A tyrosine on a loop of the target, the bacterial endoribonuclease YbeY, marked the binding site, offering both a ring to pack against and a hydroxyl for hydrogen bonding. The binder was a nanobody. All structures and effects on binding described here were computed by a prediction model, and none was measured at the bench.

Target sequence: MALSFRNQQKIIPIDTRTLRKTQQRLLAALDCRNCELSVRIVDDAHIRRLNAQYRGIDRPTDVLAFPMREGAFAHLHPQLLGDIVISAETAQRQAHARRHSLTAELTHLLIHGTLHLLGYDHEISPVDARLMRAKERDLWRLVAPMVMVSAERQSPAPQRQPSTPGRQSEP

Starting nanobody: QLQLVESGGGLVQAGGSMRLSCAASGSIFRLMYGWHRQAPGKQRELVAAIHLPLEYYDDSVKGRFTISRDNTKNTVYLQMNSLKVEDTAVYYCARLRNGRLVIVDYWGQGTQVTVSS

Computed backbone of the complex, before any changes:
């Protein structure tokens, strides 16, 4: 109905319960509690196929966002945000490289994907990129307490090479 | 077609306060709105923007101006406090391209704000 959150991979253990609650908190903070959003956590092979199909880039990526685009019908379904797809494997490598938990890294990717569904983009102009990074920091500060408490119950993520730079985290 | 109607402008003494309103003819939910201003002899500049609860302010107005909205009235507001003579301008409501500060999809007709010393 509003949020569909699915783990569609079995390679990397993930804390789906914390992530679902975090995404619900993000939507509430965005005054979008009843907005329709689909989140899927997948493996590298799956997101690589999507990345090649929709972006023309034949390699894994950490997150893809598929917004309900503005167009002739955008006004008919204003509560439809779209889809977020995240690779658990890429997220694990990034979490290790950045020395924070997998749950924290997945949360950063959820924030990044959610802002993309809302129209933000870090690759168009420096002004727009600063705006997106500022809002990423604001949303992270909101959810970090619940994410950091959950992360303290888990072992550190296994080591992996980072694959996607460009997001900025702030304490 | 979207129509944006500004109101609330006028004359105010420096140090005073004023609230501008922008009534949209359709839903403002999930859409990015902003206020621009154009002082005599200057180009139109973005003052503040709002997208859902996410806000942006130009440095010249931070701490003095607050943008807000009421989804039930499809209205966007600009509360202007501690007004200065240099805030004198025509203020325009705008619908911005979502997530973009530099692309305006629709303009209102403007309302004059004059700050006297």
């Amino acid at each position: 109905m509003a949020l569909s959150f699915r783990n569609q991979q079995k390679i990397i253990p993930i804390d789906t319960r914390t992530l679902r609650k975090t995404q619900q908190r993000l939507l509430a903070a965005l005054d979008c509690r009843n907005c329709e959003l689909s989140v899927r956590i997948v493996d590298d092979a799956h997101i690589r196929r999507l990345n090649a199909q929709y972006r023309g880039i034949d390699r894994p990526t950490d997150v893809l966002a598929f917004p309900m685009r503005e167009g002739a019908f955008a006004h008919l379904h204003p509560q439809l945000l779209g889809d977020i797809v995240i690779s658990a494997e890429t997220a694990q490598r990034q979490a290790h490289a950045r020395r924070h938990s997998l749950t924290a890294e997945l949360t950063h990717l959820l924030i990044h994907g959610t802002l993309h569904l809302l129209g933000y983009d870090h690759e168009i102009s420096p002004v727009d990129a600063r705006l997106m990074r500022a809002k990423e920091r604001d949303l992270w500060r909101l959810v970090a307490p619940m994410v950091m408490v959950s992360a303290e119950r888990q072992s550190p993520a296994p080591q992996r090479q980072p694959s996607t730079p460009g997001r900025q985290s702030e304490p | 077609q979207l129509q944006l109607v500004e109101s609330g402008g006028g004359l105010v003494q420096a140090g005073g306060s004023m609230r501008l309103s922008c009534a949209a003819s359709g839903s403002i939910f999930r859409l990015m709105y902003g206020w621009h201003r154009q002082a005599p002899g200057k180009q139109r500049e973005l003052v503040a923007a709002i997208h859902l609860p996410l806000e942006y302010y130009d440095d010249s107005v931070k701490g003095r101006f607050t943008i807000s909205r009421d989804n039930t009235k499809n209205t966007v507001y600009l509360q202007m406090n501690s007004l200065k003579v240099e805030d004198t301008a025509v203020y325009y409501c705008a619908r911005l391209r979502n997530g973009r500060l530099v692309i305006v999809d629709y303009w209102g007709q403007g309302t004059q704000v004059t700050v006297s010393s």

Numbering ran sequentially along each chain, with no antibody scheme applied. The nanobody's CDR2 loop met that tyrosine, Tyr120, along with target Leu30, Leu118 and Lys135. CDR1 lay against the target loop around Pro78, CDR3 reached the helix carrying Asp128, and framework Arg69 formed a salt bridge with target Asp31. Each candidate added one nanobody mutation to the template, meaning the best design so far, and only improvements were carried forward.

The first candidate, Glu55Asp, shortened a CDR2 residue whose backbone hydrogen-bonded to target Lys135. The mutation seemed to enhance predicted affinity and entered the template. Asp55 made the same bond, so the contacts did not explain the gain.

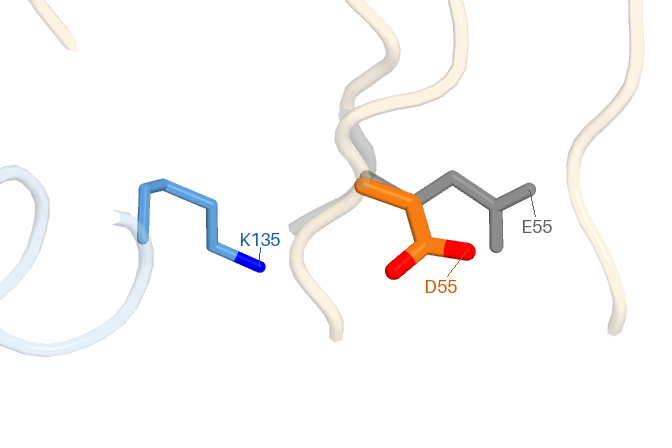
Glu55Asp beside target Lys135, with the old side chain gray, the new one orange and target residues blue, as in all close-ups. Here and below, any dashes link polar atoms that lie close in one sampled model; the description keeps to bonds found in a majority of the models.

Leu101Val altered a CDR3 leucine that rested on target Val127 and Leu131 and bonded through its backbone to Asp128. The predicted interaction suffered badly, and no reliable binding pose emerged. Valine, shorter and branched closer to the backbone, may have failed to reach the helix's hydrophobic face.

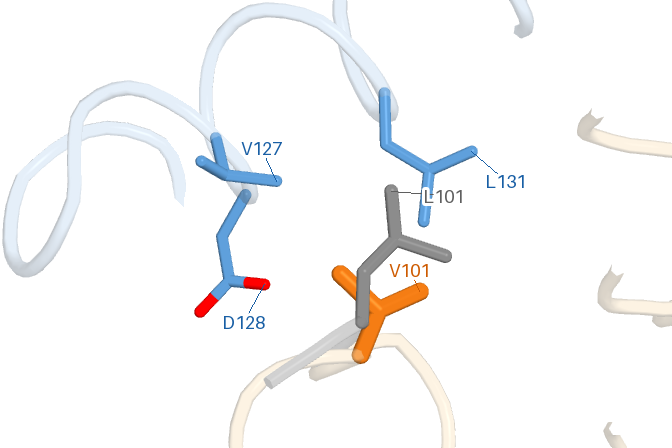
Leu101Val with target Val127, Asp128 and Leu131.

Leu54Arg replaced a CDR2 leucine nestled among target Leu30, Tyr120 and Lys135. Modelled with the target, the variant was seemingly a far weaker binder and could not be placed with confidence. A long, positive side chain probably suited neither the nonpolar surface nor the neighbouring lysine.

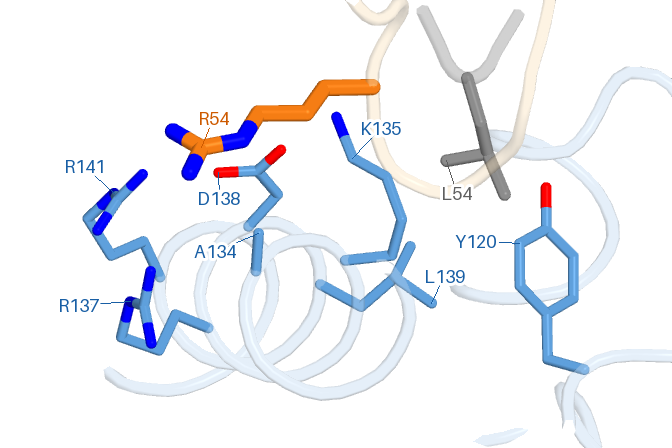
Leu54Arg laid onto the template's pose, near target Tyr120, Lys135 and Asp138.

In CDR1, Phe29Thr removed a ring that lay against target Pro78 and Gln79. This appeared to diminish predicted affinity sharply, leaving the pose uncertain. Aromatic rings pack well on proline, and threonine presumably offered too little surface in exchange.

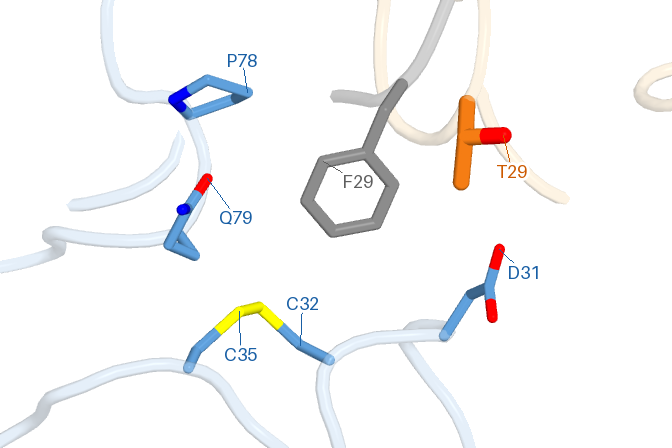
Phe29Thr with target Cys35, Pro78 and Gln79.

Asn98Ser changed a CDR3 residue that only grazed target Leu118 and Gly119. The computed interaction suffered greatly, with no dependable arrangement of the two chains. Such light contacts did not account for the loss, though the asparagine may have supported the shape of its own loop.

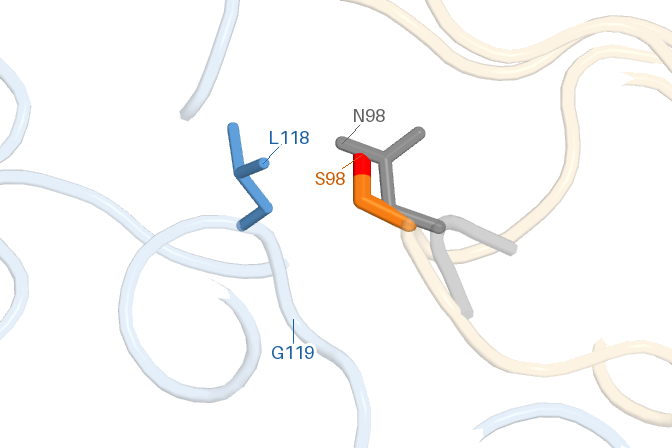
Asn98Ser beside target Leu118 and Gly119.

Next door, Gly99Asp added an acid where glycine brushed target Gly119, Tyr120, Asp128 and Leu131. The modelled variant looked a much weaker binder and had no settled pose. Repulsion from target Asp128 was possible, as was a simple lack of room.

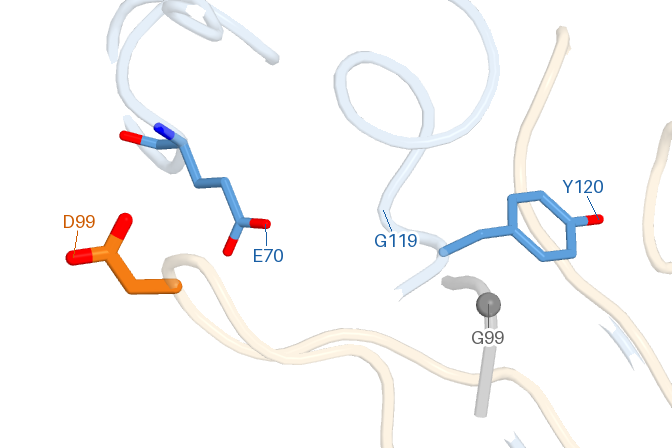
Gly99Asp laid onto the template's pose, with target Glu70, Gly119 and Tyr120.

Asp55Leu put a hydrophobic side chain on the residue whose backbone bonded to target Lys135. It seemed to reduce predicted affinity steeply, and the complex became ill defined. Although the bond had come from the backbone, the position apparently favored a polar side chain near the lysine.

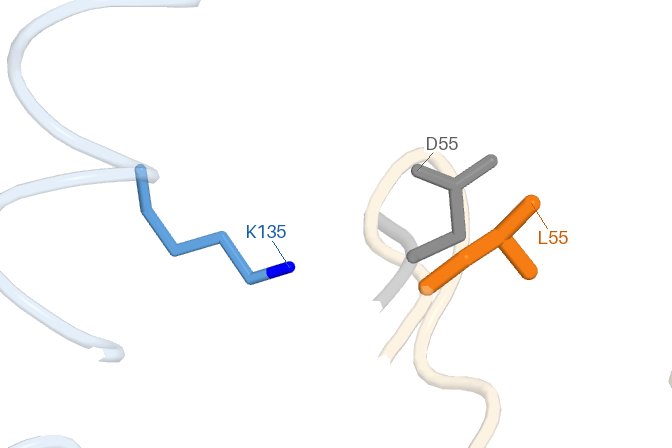
Asp55Leu beside target Lys135.

His51Ile replaced a CDR2 histidine that pressed against target Leu118 and Tyr120 and hydrogen-bonded to the tyrosine. The predicted interaction deteriorated severely, yielding no trustworthy pose. Isoleucine's side chain could not form that bond, which suggested that packing alone was insufficient here.

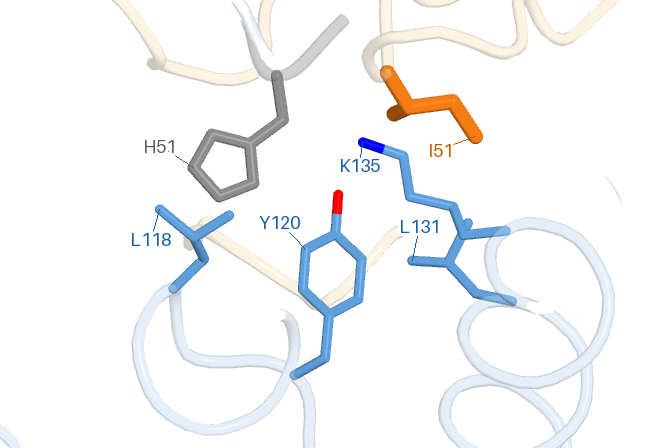
His51Ile with target Leu118, Tyr120, Leu131 and Lys135.

His51Gln exchanged the same ring, with its contacts to target Leu118 and Tyr120, for an amide. In the modelled complex this variant was seemingly a far stronger binder, and it became the template, retaining Asp55. Gln51 hydrogen-bonded to both Tyr120 and the backbone of Leu118. Elsewhere, nanobody Phe29 gained contact with target Cys35, and Asp55 formed a salt bridge with target Lys135. A flexible amide able to donate and accept hydrogen bonds probably matched these polar groups better and helped the surrounding loops to seat.

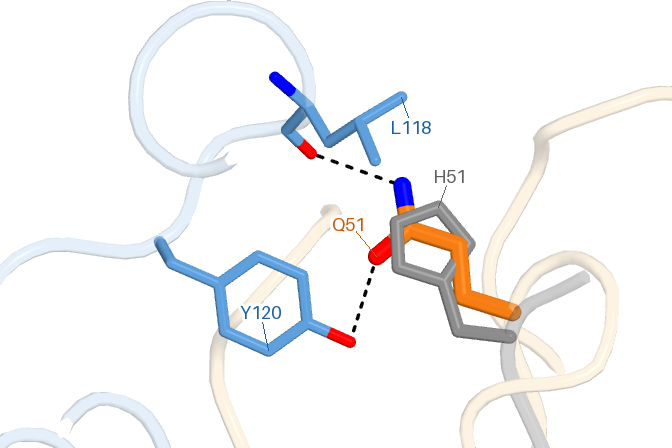
His51Gln with target Leu118 and Tyr120.

On this template, Gly99Trp placed the largest side chain where glycine skimmed target Leu118, Gly119, Tyr120, Asp128 and Leu131. Predicted affinity appeared to fall drastically, and no convincing pose remained. Since a neutral ring fared as poorly as an acid, crowding or a need for glycine's backbone freedom seemed likelier than charge alone.

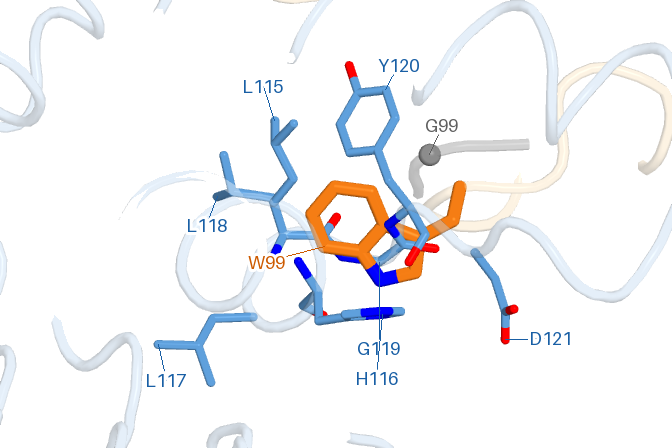
Gly99Trp laid onto the template's pose, against target residues Leu115 through Asp121.

Asp55Thr removed the charge from a residue that now held target Lys135 by both a backbone hydrogen bond and a salt bridge. The computed interaction suffered, though not severely. Thr55 kept only the backbone bond, while nanobody Arg30 gained packing against target Pro78. Losing the charge pair was a plausible cause.

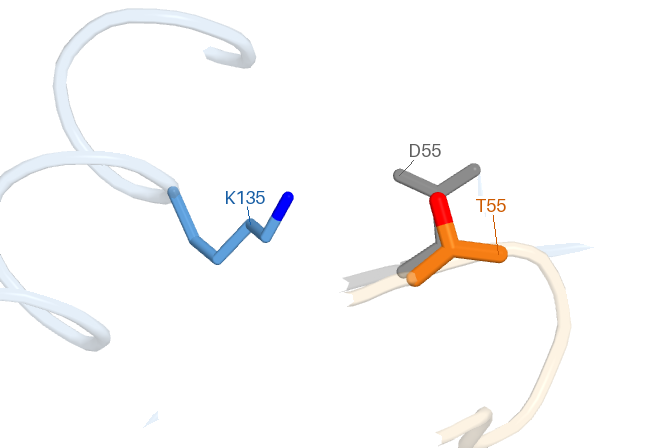
Asp55Thr beside target Lys135.

Asn98Ser was then tried in the Gln51 template, where the asparagine lightly touched target Leu118, Gly119 and Tyr120. The modelled variant again seemed a much weaker binder. This time it had a defined pose, with serine grazing the same residues, so the contacts left the loss unexplained.

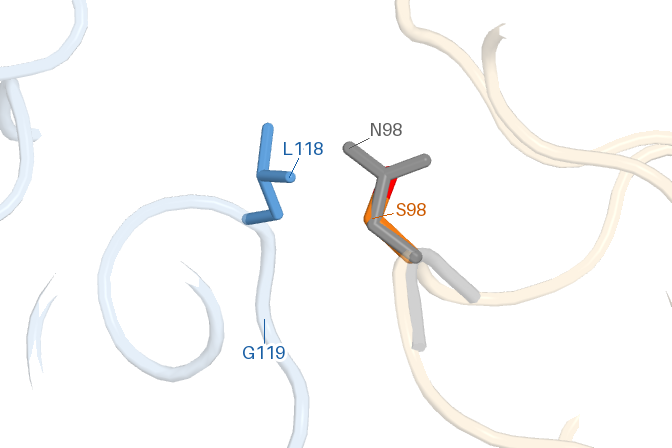
Asn98Ser in the Gln51 template, with target Leu118 and Gly119.

Asp55Gln substituted a longer, neutral amide for the aspartate paired with target Lys135. It seemed to diminish predicted affinity greatly. The backbone bond survived without the salt bridge, just as with threonine, so charge could hardly be the whole reason. Aspartate had also outranked glutamate, which pointed to a preference for short polar side chains.

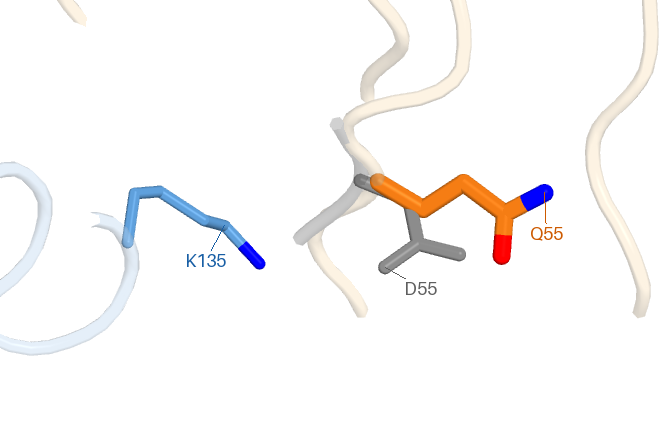
Asp55Gln beside target Lys135.

Asn98Thr brought a branched, hydroxyl-bearing side chain to the position that skirted target Leu118, Gly119 and Tyr120. The predicted interaction suffered heavily, and the nanobody's placement became unreliable. Neither small alcohol had stood in for asparagine, consistent with a structural role for its amide.

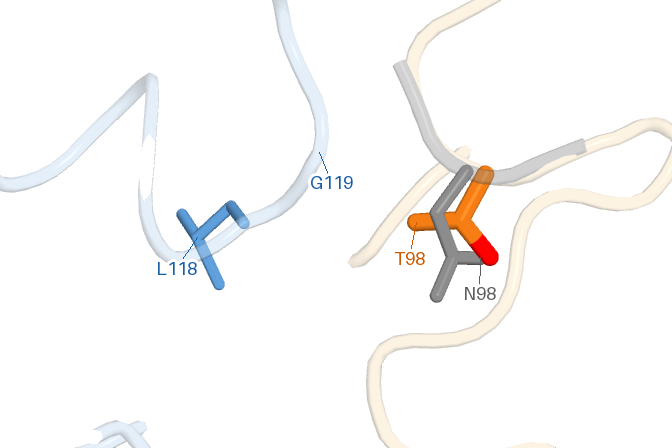
Asn98Thr with target Leu118 and Gly119.

Gly99Asn introduced a modest, neutral side chain at the glycine lying close to target Leu118, Gly119, Tyr120, Asp128 and Leu131. Modelled with the target, it was apparently a far weaker binder, lacking a clear pose. Acidic, aromatic and amide replacements had now fared alike, suggesting little tolerance for a side chain here.

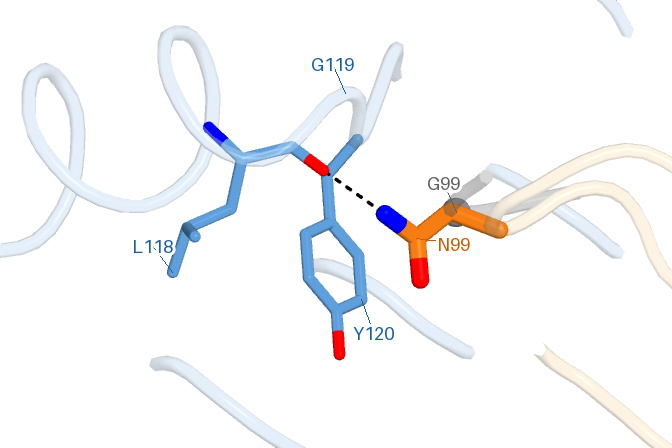
Gly99Asn with target Leu118, Gly119 and Tyr120.

Leu52Phe enlarged a CDR2 residue that packed against target Leu30 and Leu118. The mutation appeared to lower predicted affinity sharply. Phe52 lay against target Asp31 instead, while nanobody Phe29 lost target Cys35 and nanobody Pro53 lost Asp31. In CDR1, Arg30 gained contact with target Cys32 and Pro78, and Leu31 with target Ala74. The ring was probably too bulky for the leucine's niche and shifted the interface.

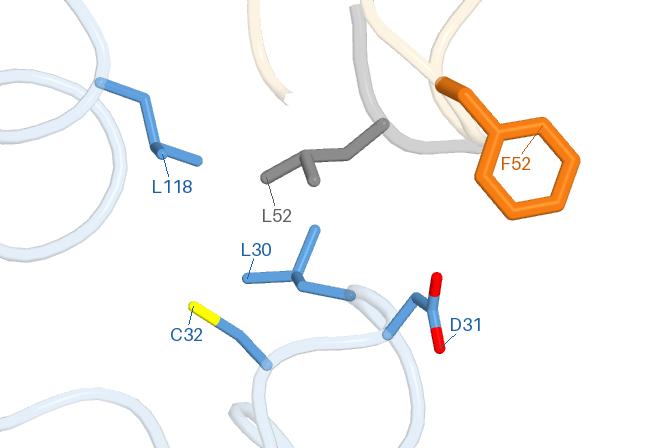
Leu52Phe with target Leu30, Asp31, Cys32 and Leu118.

Arg100Ser trimmed a CDR3 arginine that leaned on target Ile124 and Asp128. The predicted interaction benefited, and the mutation was kept. Ser100 hydrogen-bonded to Asp128, although the salt bridge between nanobody Asp55 and target Lys135 disappeared. Arginine had made no salt bridge with Asp128, so a short hydroxyl may have engaged that acid better, with less flexibility to surrender.

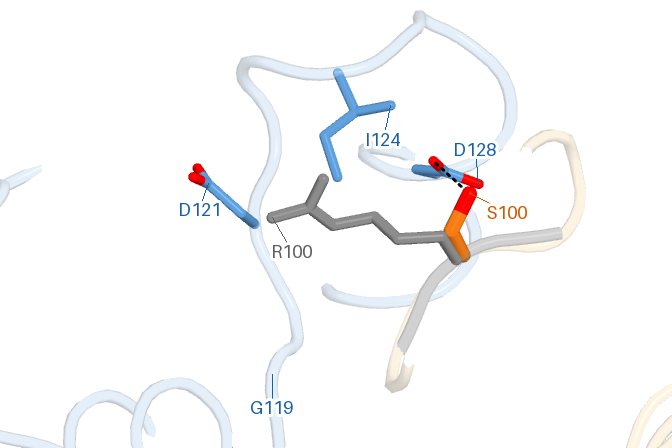
Arg100Ser with target Gly119, Asp121, Ile124 and Asp128.

The best design overall combined Glu55Asp, His51Gln and Arg100Ser. It was predicted to bind far better than the starting nanobody, with a confidently modelled interface.

Final nanobody: QLQLVESGGGLVQAGGSMRLSCAASGSIFRLMYGWHRQAPGKQRELVAAIQLPLDYYDDSVKGRFTISRDNTKNTVYLQMNSLKVEDTAVYYCARLRNGSLVIVDYWGQGTQVTVSS

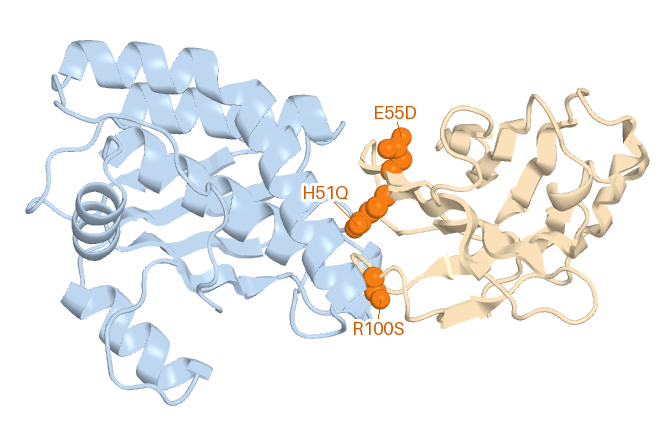
The whole final complex, with the target pale blue, the nanobody pale orange and the side chains of Gln51, Asp55 and Ser100 as orange spheres.

Taken together, the predictions favored closely fitted hydrophobic side chains: an aromatic ring at binder position 29 against target Cys35, Pro78 and Gln79, leucines at 52 and 54 on the surface formed by target Leu30, Leu118 and Tyr120, and leucine at 101 on target Val127 and Leu131. Nanobody Arg30, Pro53, Arg69 and Val102 also contacted the target but were never varied.

Among polar residues, the predictions favored glutamine at 51 for target Tyr120 and the Leu118 backbone, serine at 100 for target Asp128, and a short acid at 55 near target Lys135, even without a lasting salt bridge. They disfavored a nonpolar residue at 51, extra bulk at 52, positive charge at 54, long or greasy side chains at 55, smaller ones at 29 or 101, and every tested replacement of nanobody Asn98 or Gly99, however lightly those two touched the target.